The binder covers a largely nonpolar patch on a STAS domain protein from Planctomycetota, where helices and neighbouring loops present leucines, isoleucines, alanines and a tryptophan among a few polar and acidic side chains. All structures and binding effects described here are computed, not measured.

Target sequence: MVTTTTQGAVAVLAVDAPLNAESSDALRSAVEALPRIGRPQLVIDLSGVPLIDSAGCEALLDVRDSVCDIGGACCLAGVAPLCRDILWAAGLDEGFDVFQGTKEAVASYAR

Starting design, a 90-residue minibinder: MSEEELEEAISKNAEKLIKKFGDKLDPKTIRLLKQIKKLVKKGDIDSAAKKKVFKLFNAFANLDLTEEDIKLIEAYIKAFKELREKIKKR

The predicted pose of the binder on its target:
């Protein structure tokens, strides 16, 4: 399941399931449904995600790239230890700014 | 932990995964676990070995995992990551 909230100008997309093909489709749909106001500032909250597979990693890249292509930014929040190591194994550990939680991630955009 | 201790931890955790999930793991996943064991034993912990570890999670993401299962998987990948860090420091 993917839940969308907004904190100021920042969209927070929370995933509460393994990040696999099904939840990845939900994540992409949530990004597509975001209001088109300015350059998107996105937080993907992974605190509810116990595991990420190759489809999930591809989705994270697709979302990041699509947001960055239009001048926005994307970061991750709440990545559990296993998921951090999975991202490392996938070669994605340096491809995202990662924050302890959504509060820190949202604050990063206040510059 | 020493490289030998980390190698043993990787092997022990892989055996536990095979015992616990047995028939739920397809033969391709069992072959991946065995291939990783061989690479670890040879000290060939390169990007290709990392990629094989990553492929294991495709199989695990489709299973009903308990918190205990997640901890076992985490112990496996953590030991692998620590071993690779030690080899890179040689």
């Amino acid at each position: 399941m993917v839940t969308t909230t907004t904190q100021g100008a920042v969209a927070v997309l929370a995933v509460d399931a393994p990040l696999n093909a099904e939840s990845s489709d939900a994540l992409r749909s949530a990004v597509e449904a975001l209001p088109r106001i300015g350059r998107p500032q996105l937080v993907i909250d992974l605190s509810g995600v116990p595991l990420i597979d190759s489809a999930g990693c591809e989705a994270l890249l697709d979302v990041r790239d699509s947001v960055c292509d239009i001048g926005g930014a994307c970061c991750l929040a709440g990545v559990a230890p296993l998921c951090r190591d999975i991202l490392w194994a996938a070669g994605l550990d340096e491809g995202f700014d990662v924050f302890q939680g959504t509060k820190e991630a949202v604050a990063s955009y206040a510059r | 932990m020493s490289e030998e201790e980390l190698e043993e931890a990787i092997s022990k955790n892989a055996e536990k995964l095979i015992k616990k999930f047995g028939d739920k793991l397809d033969p391709k996943t069992i072959r991946l676990l065995k291939q990783i064991k061989k690479l670890v034993k040879k000290g060939d912990i390169d990007s290709a070995a990392k990629k094989k570890v990553f492929k294991l999670f495709n199989a695990f993401a489709n299973l009903d995992l308990t918190e205990e299962d997640i901890k076992l998987i985490e112990a496996y990948i953590k030991a692998f990551k620590e071993l690779r860090e030690k080899i890179k420091k040689r």

The binder meets this surface with its third and fourth helices. On helix 3, F54 and F57 lie against target I86 and its neighbours, while K50 and N58 hydrogen-bond to target W88 and S54, respectively. Helix 4 runs past target L82, D85 and W88. Each round applies one or more swaps to the incumbent, the best design so far.

Round 1 makes the swap E74L on helix 4, where the binder's glutamate rests against target L82. In terms of predicted binding, E74L is a large step backward from the incumbent. The variant has no reliable placement on the target. Although its neighbour is nonpolar, this position may need a charged, water-friendly tip.

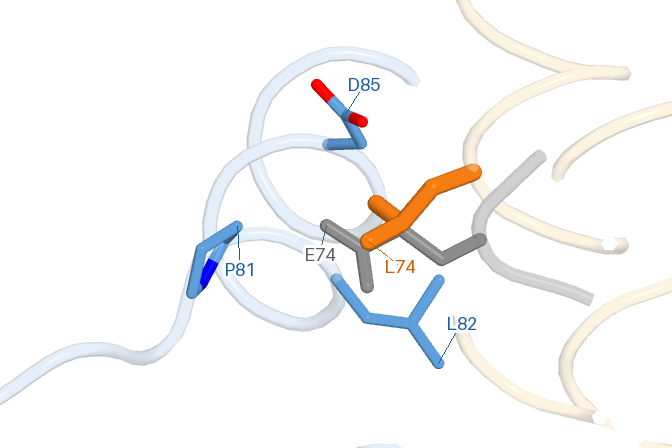
E74L near target P81, L82 and D85, with the old side chain gray, the new one orange and target residues blue. Throughout, dashed lines are the polar contacts of just the one model drawn; the description keeps to bonds found in a majority of the models.

Round 2 tries K50W on helix 3, replacing a lysine that lies against target W88 and A89 and hydrogen-bonds to the W88 backbone. The swap is expected to weaken the complex severely. No convincing bound arrangement emerges, perhaps because a rigid indole cannot reach the backbone as the slender lysine does.

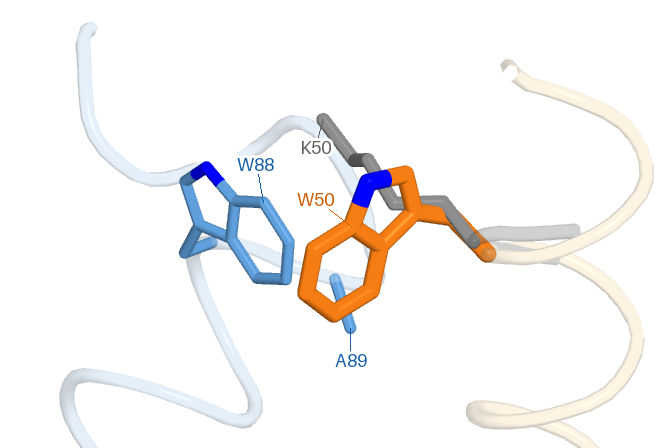
K50W laid onto the earlier design's pose, beside target W88 and A89.

Round 3 brings F57P to helix 3, where the ring touches target L51, L82 and I86. Against the incumbent, the variant loses on predicted affinity. Proline keeps target L51 and I86 but gives up L82, while binder N62 gains a hydrogen bond to target N20 and binder I70 meets target P50. These additions probably cannot repay the missing ring and proline's strain on the helix.

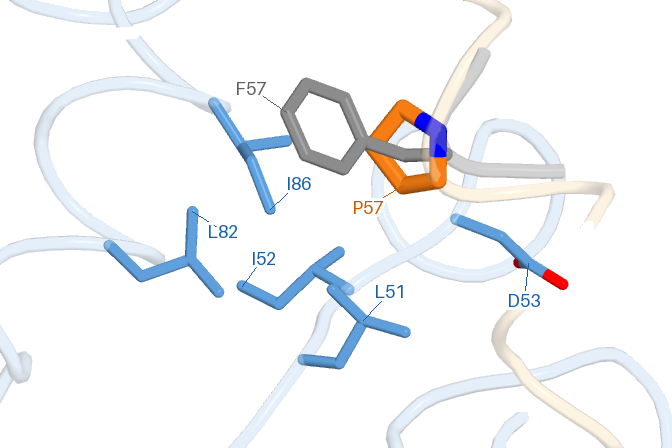
F57P with target L51, I52, D53, L82 and I86.

Round 4 tests K81F on helix 4. The lysine forms a salt bridge with target D85 and leans on target W88. For modelled binding, this is a major setback. The binder's position becomes uncertain; a phenyl ring might suit the tryptophan, but it offers the aspartate no charge partner.

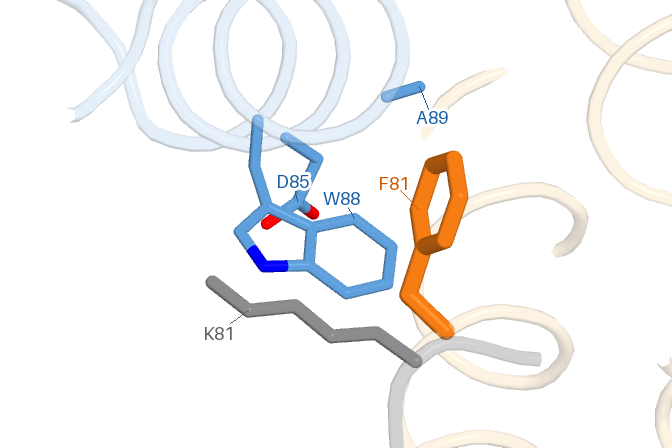
K81F with target D85, W88 and A89.

Round 5 pairs F54D on helix 3 with K78R on helix 4. Binder F54 sits against target S54, C57, I86, A89 and A90, whereas K78 only grazes target D85. Together the swaps are expected to weaken the complex greatly, and no dependable pose results. A carboxylate in a mostly nonpolar site is the likelier cause, though neither swap is tested alone.

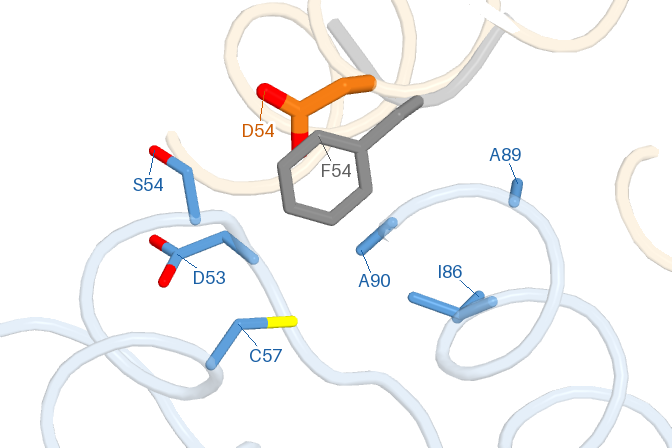
F54D with target D53, S54, C57, I86, A89 and A90.

Round 6, F57Y, adds a hydroxyl to the binder ring that covers target L51, L82 and I86. The variant loses heavily on computed affinity and cannot be placed with confidence. The hydroxyl may lack either room or a hydrogen-bond partner among those aliphatic side chains.

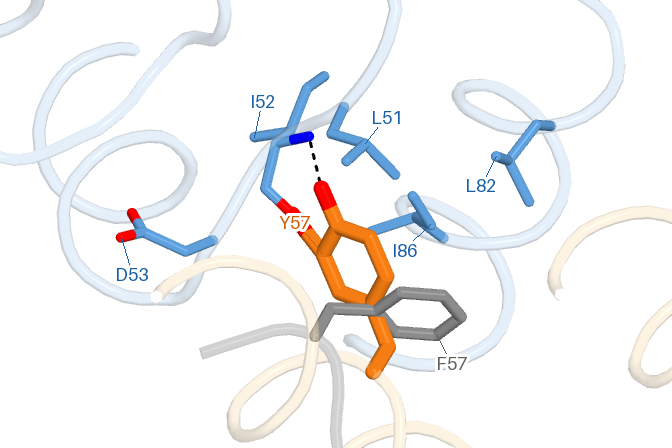
F57Y with target L51, I52, D53, L82 and I86.

Round 7 makes I77L on helix 4, where the isoleucine contacts target D85. In terms of predicted binding, I77L is a large improvement, and the variant becomes the incumbent. Leucine retains target D85 and also reaches L82 and I86. Moving the branch one carbon outward seems to bring the same nonpolar volume onto the patch that binder F57 already touches, and leucine also suits a helix better.

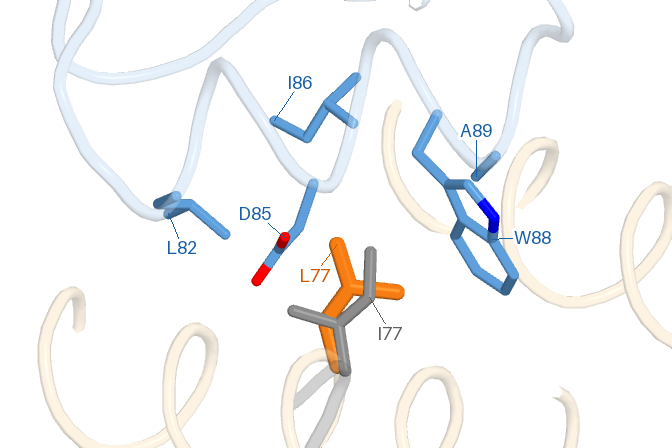
I77L with target L82, D85, I86, W88 and A89.

Round 8 tries F54L. In the incumbent, this binder ring touches target D53 as well as S54, C57, I86, A89 and A90. The swap is expected to weaken the complex. Leucine holds on to target A90 alone, which suggests that it is too short to fill the site.

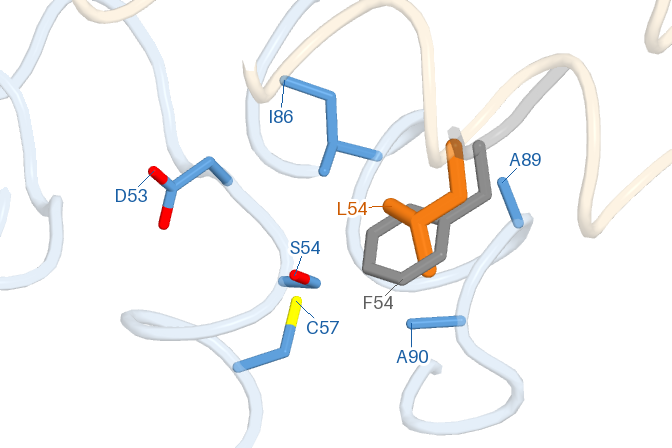
F54L with target D53, S54, C57, I86, A89 and A90.

Round 9 replaces the same ring, with the same target neighbours, through F54M. Against the incumbent, the variant loses on modelled affinity. Methionine reaches target D53, I86, A89 and A90 but misses S54 and C57, while binder K81 adds packing against target D85. A flexible chain apparently stands in only partly for a broad, flat ring.

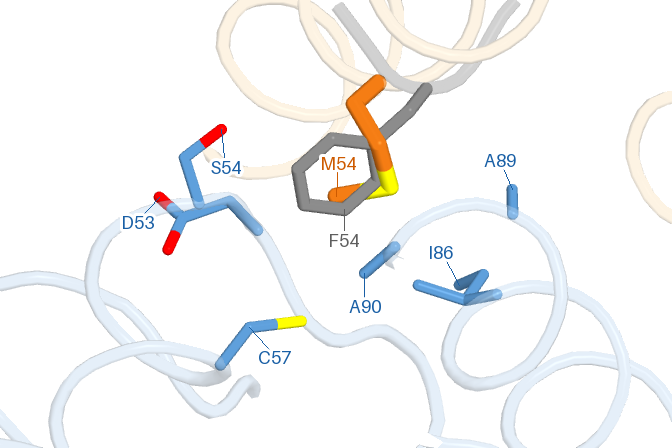
F54M with target D53, S54, C57, I86, A89 and A90.

Round 10 tests F54W, again where phenylalanine spans the site from target D53 across to A90. Predicted binding takes a long step backward. Tryptophan keeps the old contacts except target D53, but its neighbours shift: binder F57 trades target L82 for I52, binder N58 loses a hydrogen bond to target S54, and binder A61 leaves target D53. The larger ring probably pushes helix 3 out of position.

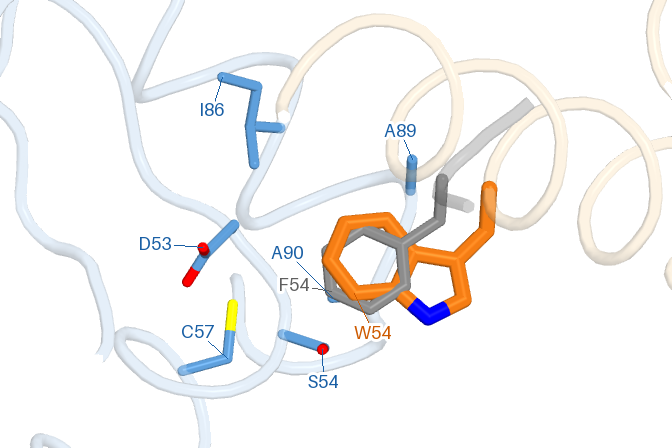
F54W with target D53, S54, C57, I86, A89 and A90.

Round 11 introduces F60H on helix 3, at a residue that only brushes target L51. The swap is expected to weaken the complex sharply, and the variant finds no settled pose. So faint a contact does not explain this; the phenylalanine may instead support the binder's own core.

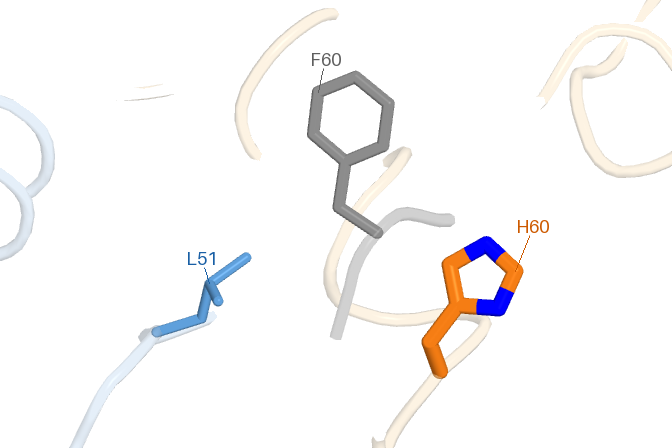
F60H laid onto the earlier design's pose, beside target L51.

Round 12 applies F57L to the binder ring lying on target L51, L82 and I86. The variant loses by a wide margin on predicted affinity. Leucine keeps only target I86. Binder A61 picks up target L51, but binder F54 loses target I86, and binder I73 and L77 both lose target L82. The ring thus appears to help seat the surrounding side chains.

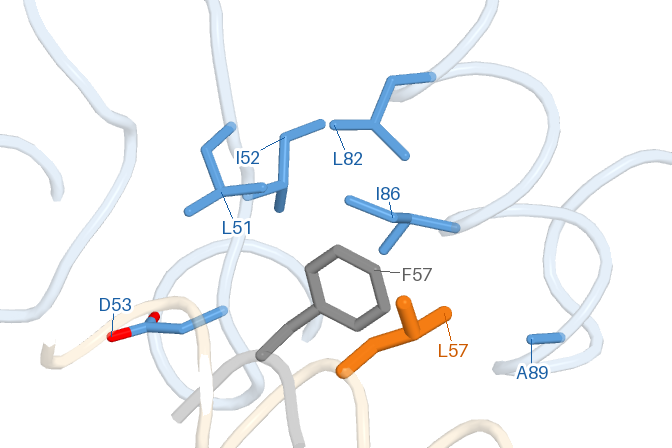
F57L with target L51, I52, D53, L82, I86 and A89.

Round 13 combines E3A on helix 1 with I70E on helix 4. Binder E3 has no lasting target contact, while I70 rests on target L51. In computed binding, the pair falls far behind the incumbent, with no trustworthy bound structure. Placing a charge against leucine is a plausible cause, but the two effects cannot be separated.

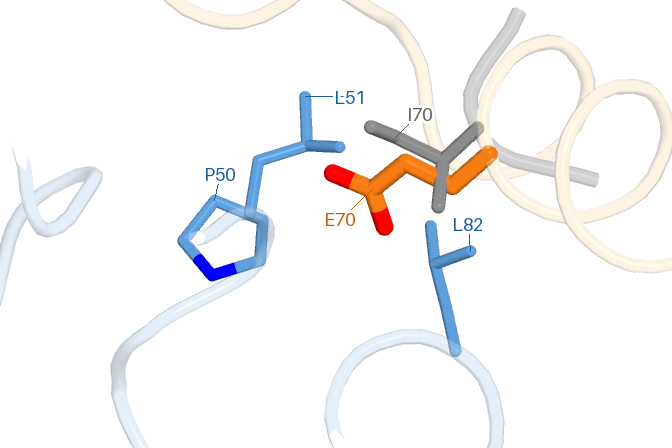
I70E with target P50, L51 and L82.

Round 14 makes F21L on helix 1, at a binder residue with no consistent target contact. The swap is expected to strengthen the complex, and it joins I77L in the incumbent. Leucine also stays off the interface, but binder A61 gains a backbone hydrogen bond to target N20. Repacking within the binder may adjust how helix 3 meets that loop.

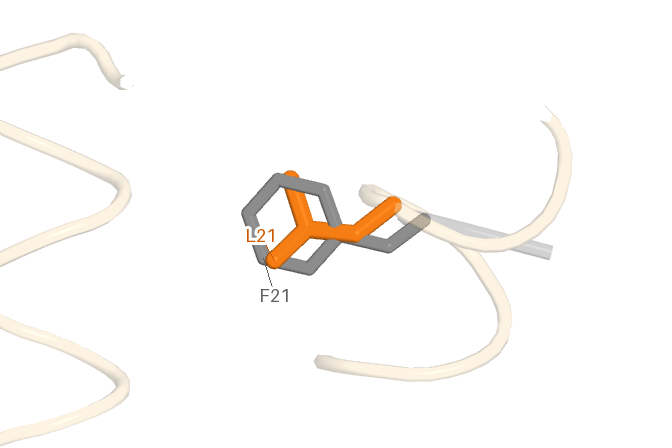
F21L, with no target residue close enough to be drawn.

Round 15 tries E85K on helix 4, where the binder's glutamate hydrogen-bonds to target W88. Against the incumbent, the variant loses badly on predicted affinity. Lysine makes no persistent target contact, probably because it cannot accept a hydrogen bond from the indole as a carboxylate can.

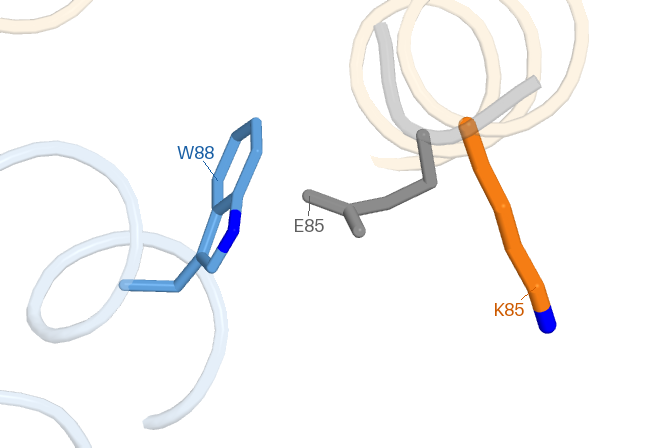
E85K with target W88.

Round 16 couples F54I with L77R. Binder F54 covers target D53, S54, C57, I86, A89 and A90, and binder L77 touches target L82, D85 and I86. For modelled binding, the pair is a large step backward, leaving the pose unresolved. Isoleucine may fit the ring's site poorly, and arginine would bring charge to nonpolar neighbours; either or both could be responsible.

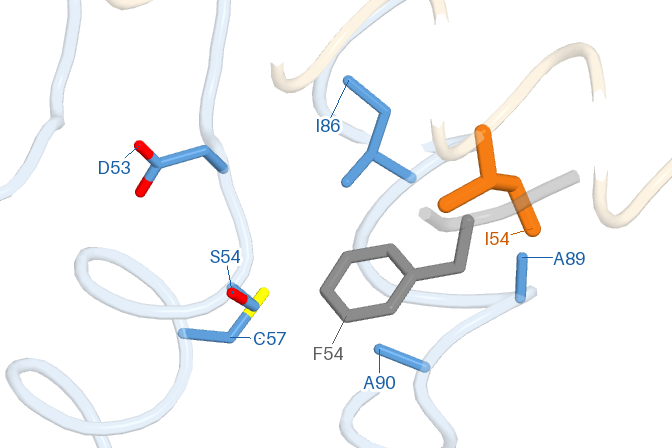
F54I with target D53, S54, C57, I86, A89 and A90.

Round 17 places L65W in the loop between helices 3 and 4, where leucine just skims target L51. The swap is expected to weaken the complex considerably. Tryptophan does settle against target L51, but binder F54 loses target D53, binder L77 loses target L82, and the bond from binder A61 to target N20 disappears. Accommodating the bulk seems to unseat both helices.

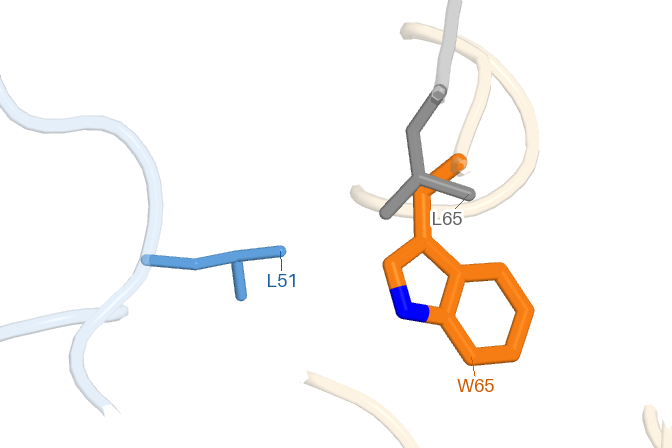
L65W with target L51.

Round 18, E74D, shortens the binder's acidic side chain beside target L82. The variant roughly ties on computed affinity, so the incumbent keeps E74. Aspartate still touches target L82, though it lies near the like charge of target D85. Set beside E74L, this suggests that charge or polarity matters more here than length.

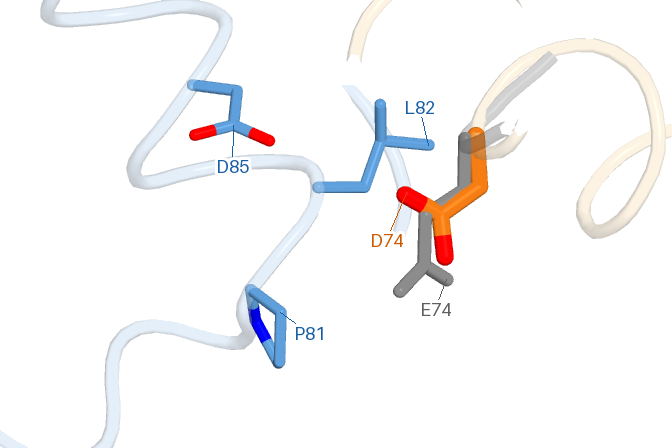
E74D with target P81, L82 and D85.

Round 19 joins A61V on helix 3 with R84F on helix 4. Binder A61 touches target D53 and has a backbone hydrogen bond to target N20; binder R84 lies on target W88. In terms of predicted binding, the pair is an improvement, and both swaps are carried forward. Valine lacks that backbone bond but fits against target N20, L51, I52 and D53, and binder N62 now hydrogen-bonds to N20. Phenylalanine stays on target W88. Fuller packing against the loops, aromatic pairing or both may account for the gain, as neither swap is isolated.

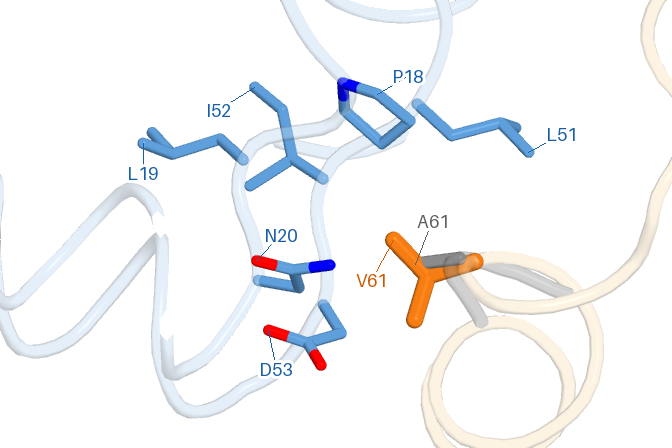
A61V with target P18, L19, N20, L51, I52 and D53.

The best design overall carries F21L, A61V, I77L and R84F. It is predicted to bind far better than the starting design, and its interface is modelled with confidence.

Final sequence: MSEEELEEAISKNAEKLIKKLGDKLDPKTIRLLKQIKKLVKKGDIDSAAKKKVFKLFNAFVNLDLTEEDIKLIEAYLKAFKELFEKIKKR

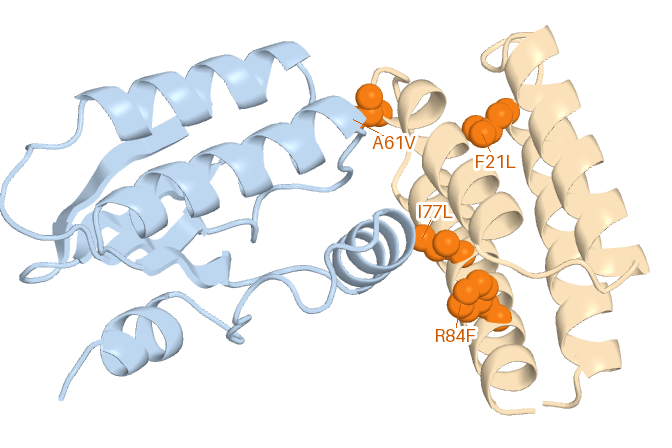
The whole final complex, with the target pale blue, the binder pale orange and the side chains that differ from the start as orange spheres.

The predictions favor a closely fitted nonpolar centre on this target. That means phenylalanine at binder position 54, against target C57, I86, A89 and A90, and again at position 57, over target L51, L82 and I86; every substitute tried fares worse. Leucine is preferred to isoleucine at binder position 77, where it reaches target L82 and I86. Binder V61 on the target's loops and F84 on target W88 are favored as a pair, and binder L21 appears to help indirectly.

Around that centre, the predictions favor keeping polar side chains: binder K50 for the backbone of target W88, K81 for target D85, E85 for target W88, and an acid at position 74. Binder N58 and N62 add hydrogen bonds to target S54 and N20, though neither is varied. The changes to avoid are nonpolar replacements for binder K50, E74 or K81, charge reversal at E85, histidine at position 60 and tryptophan at 54 or 65. On the less certain evidence of paired swaps, charge is also best kept away from binder positions 54, 70 and 77.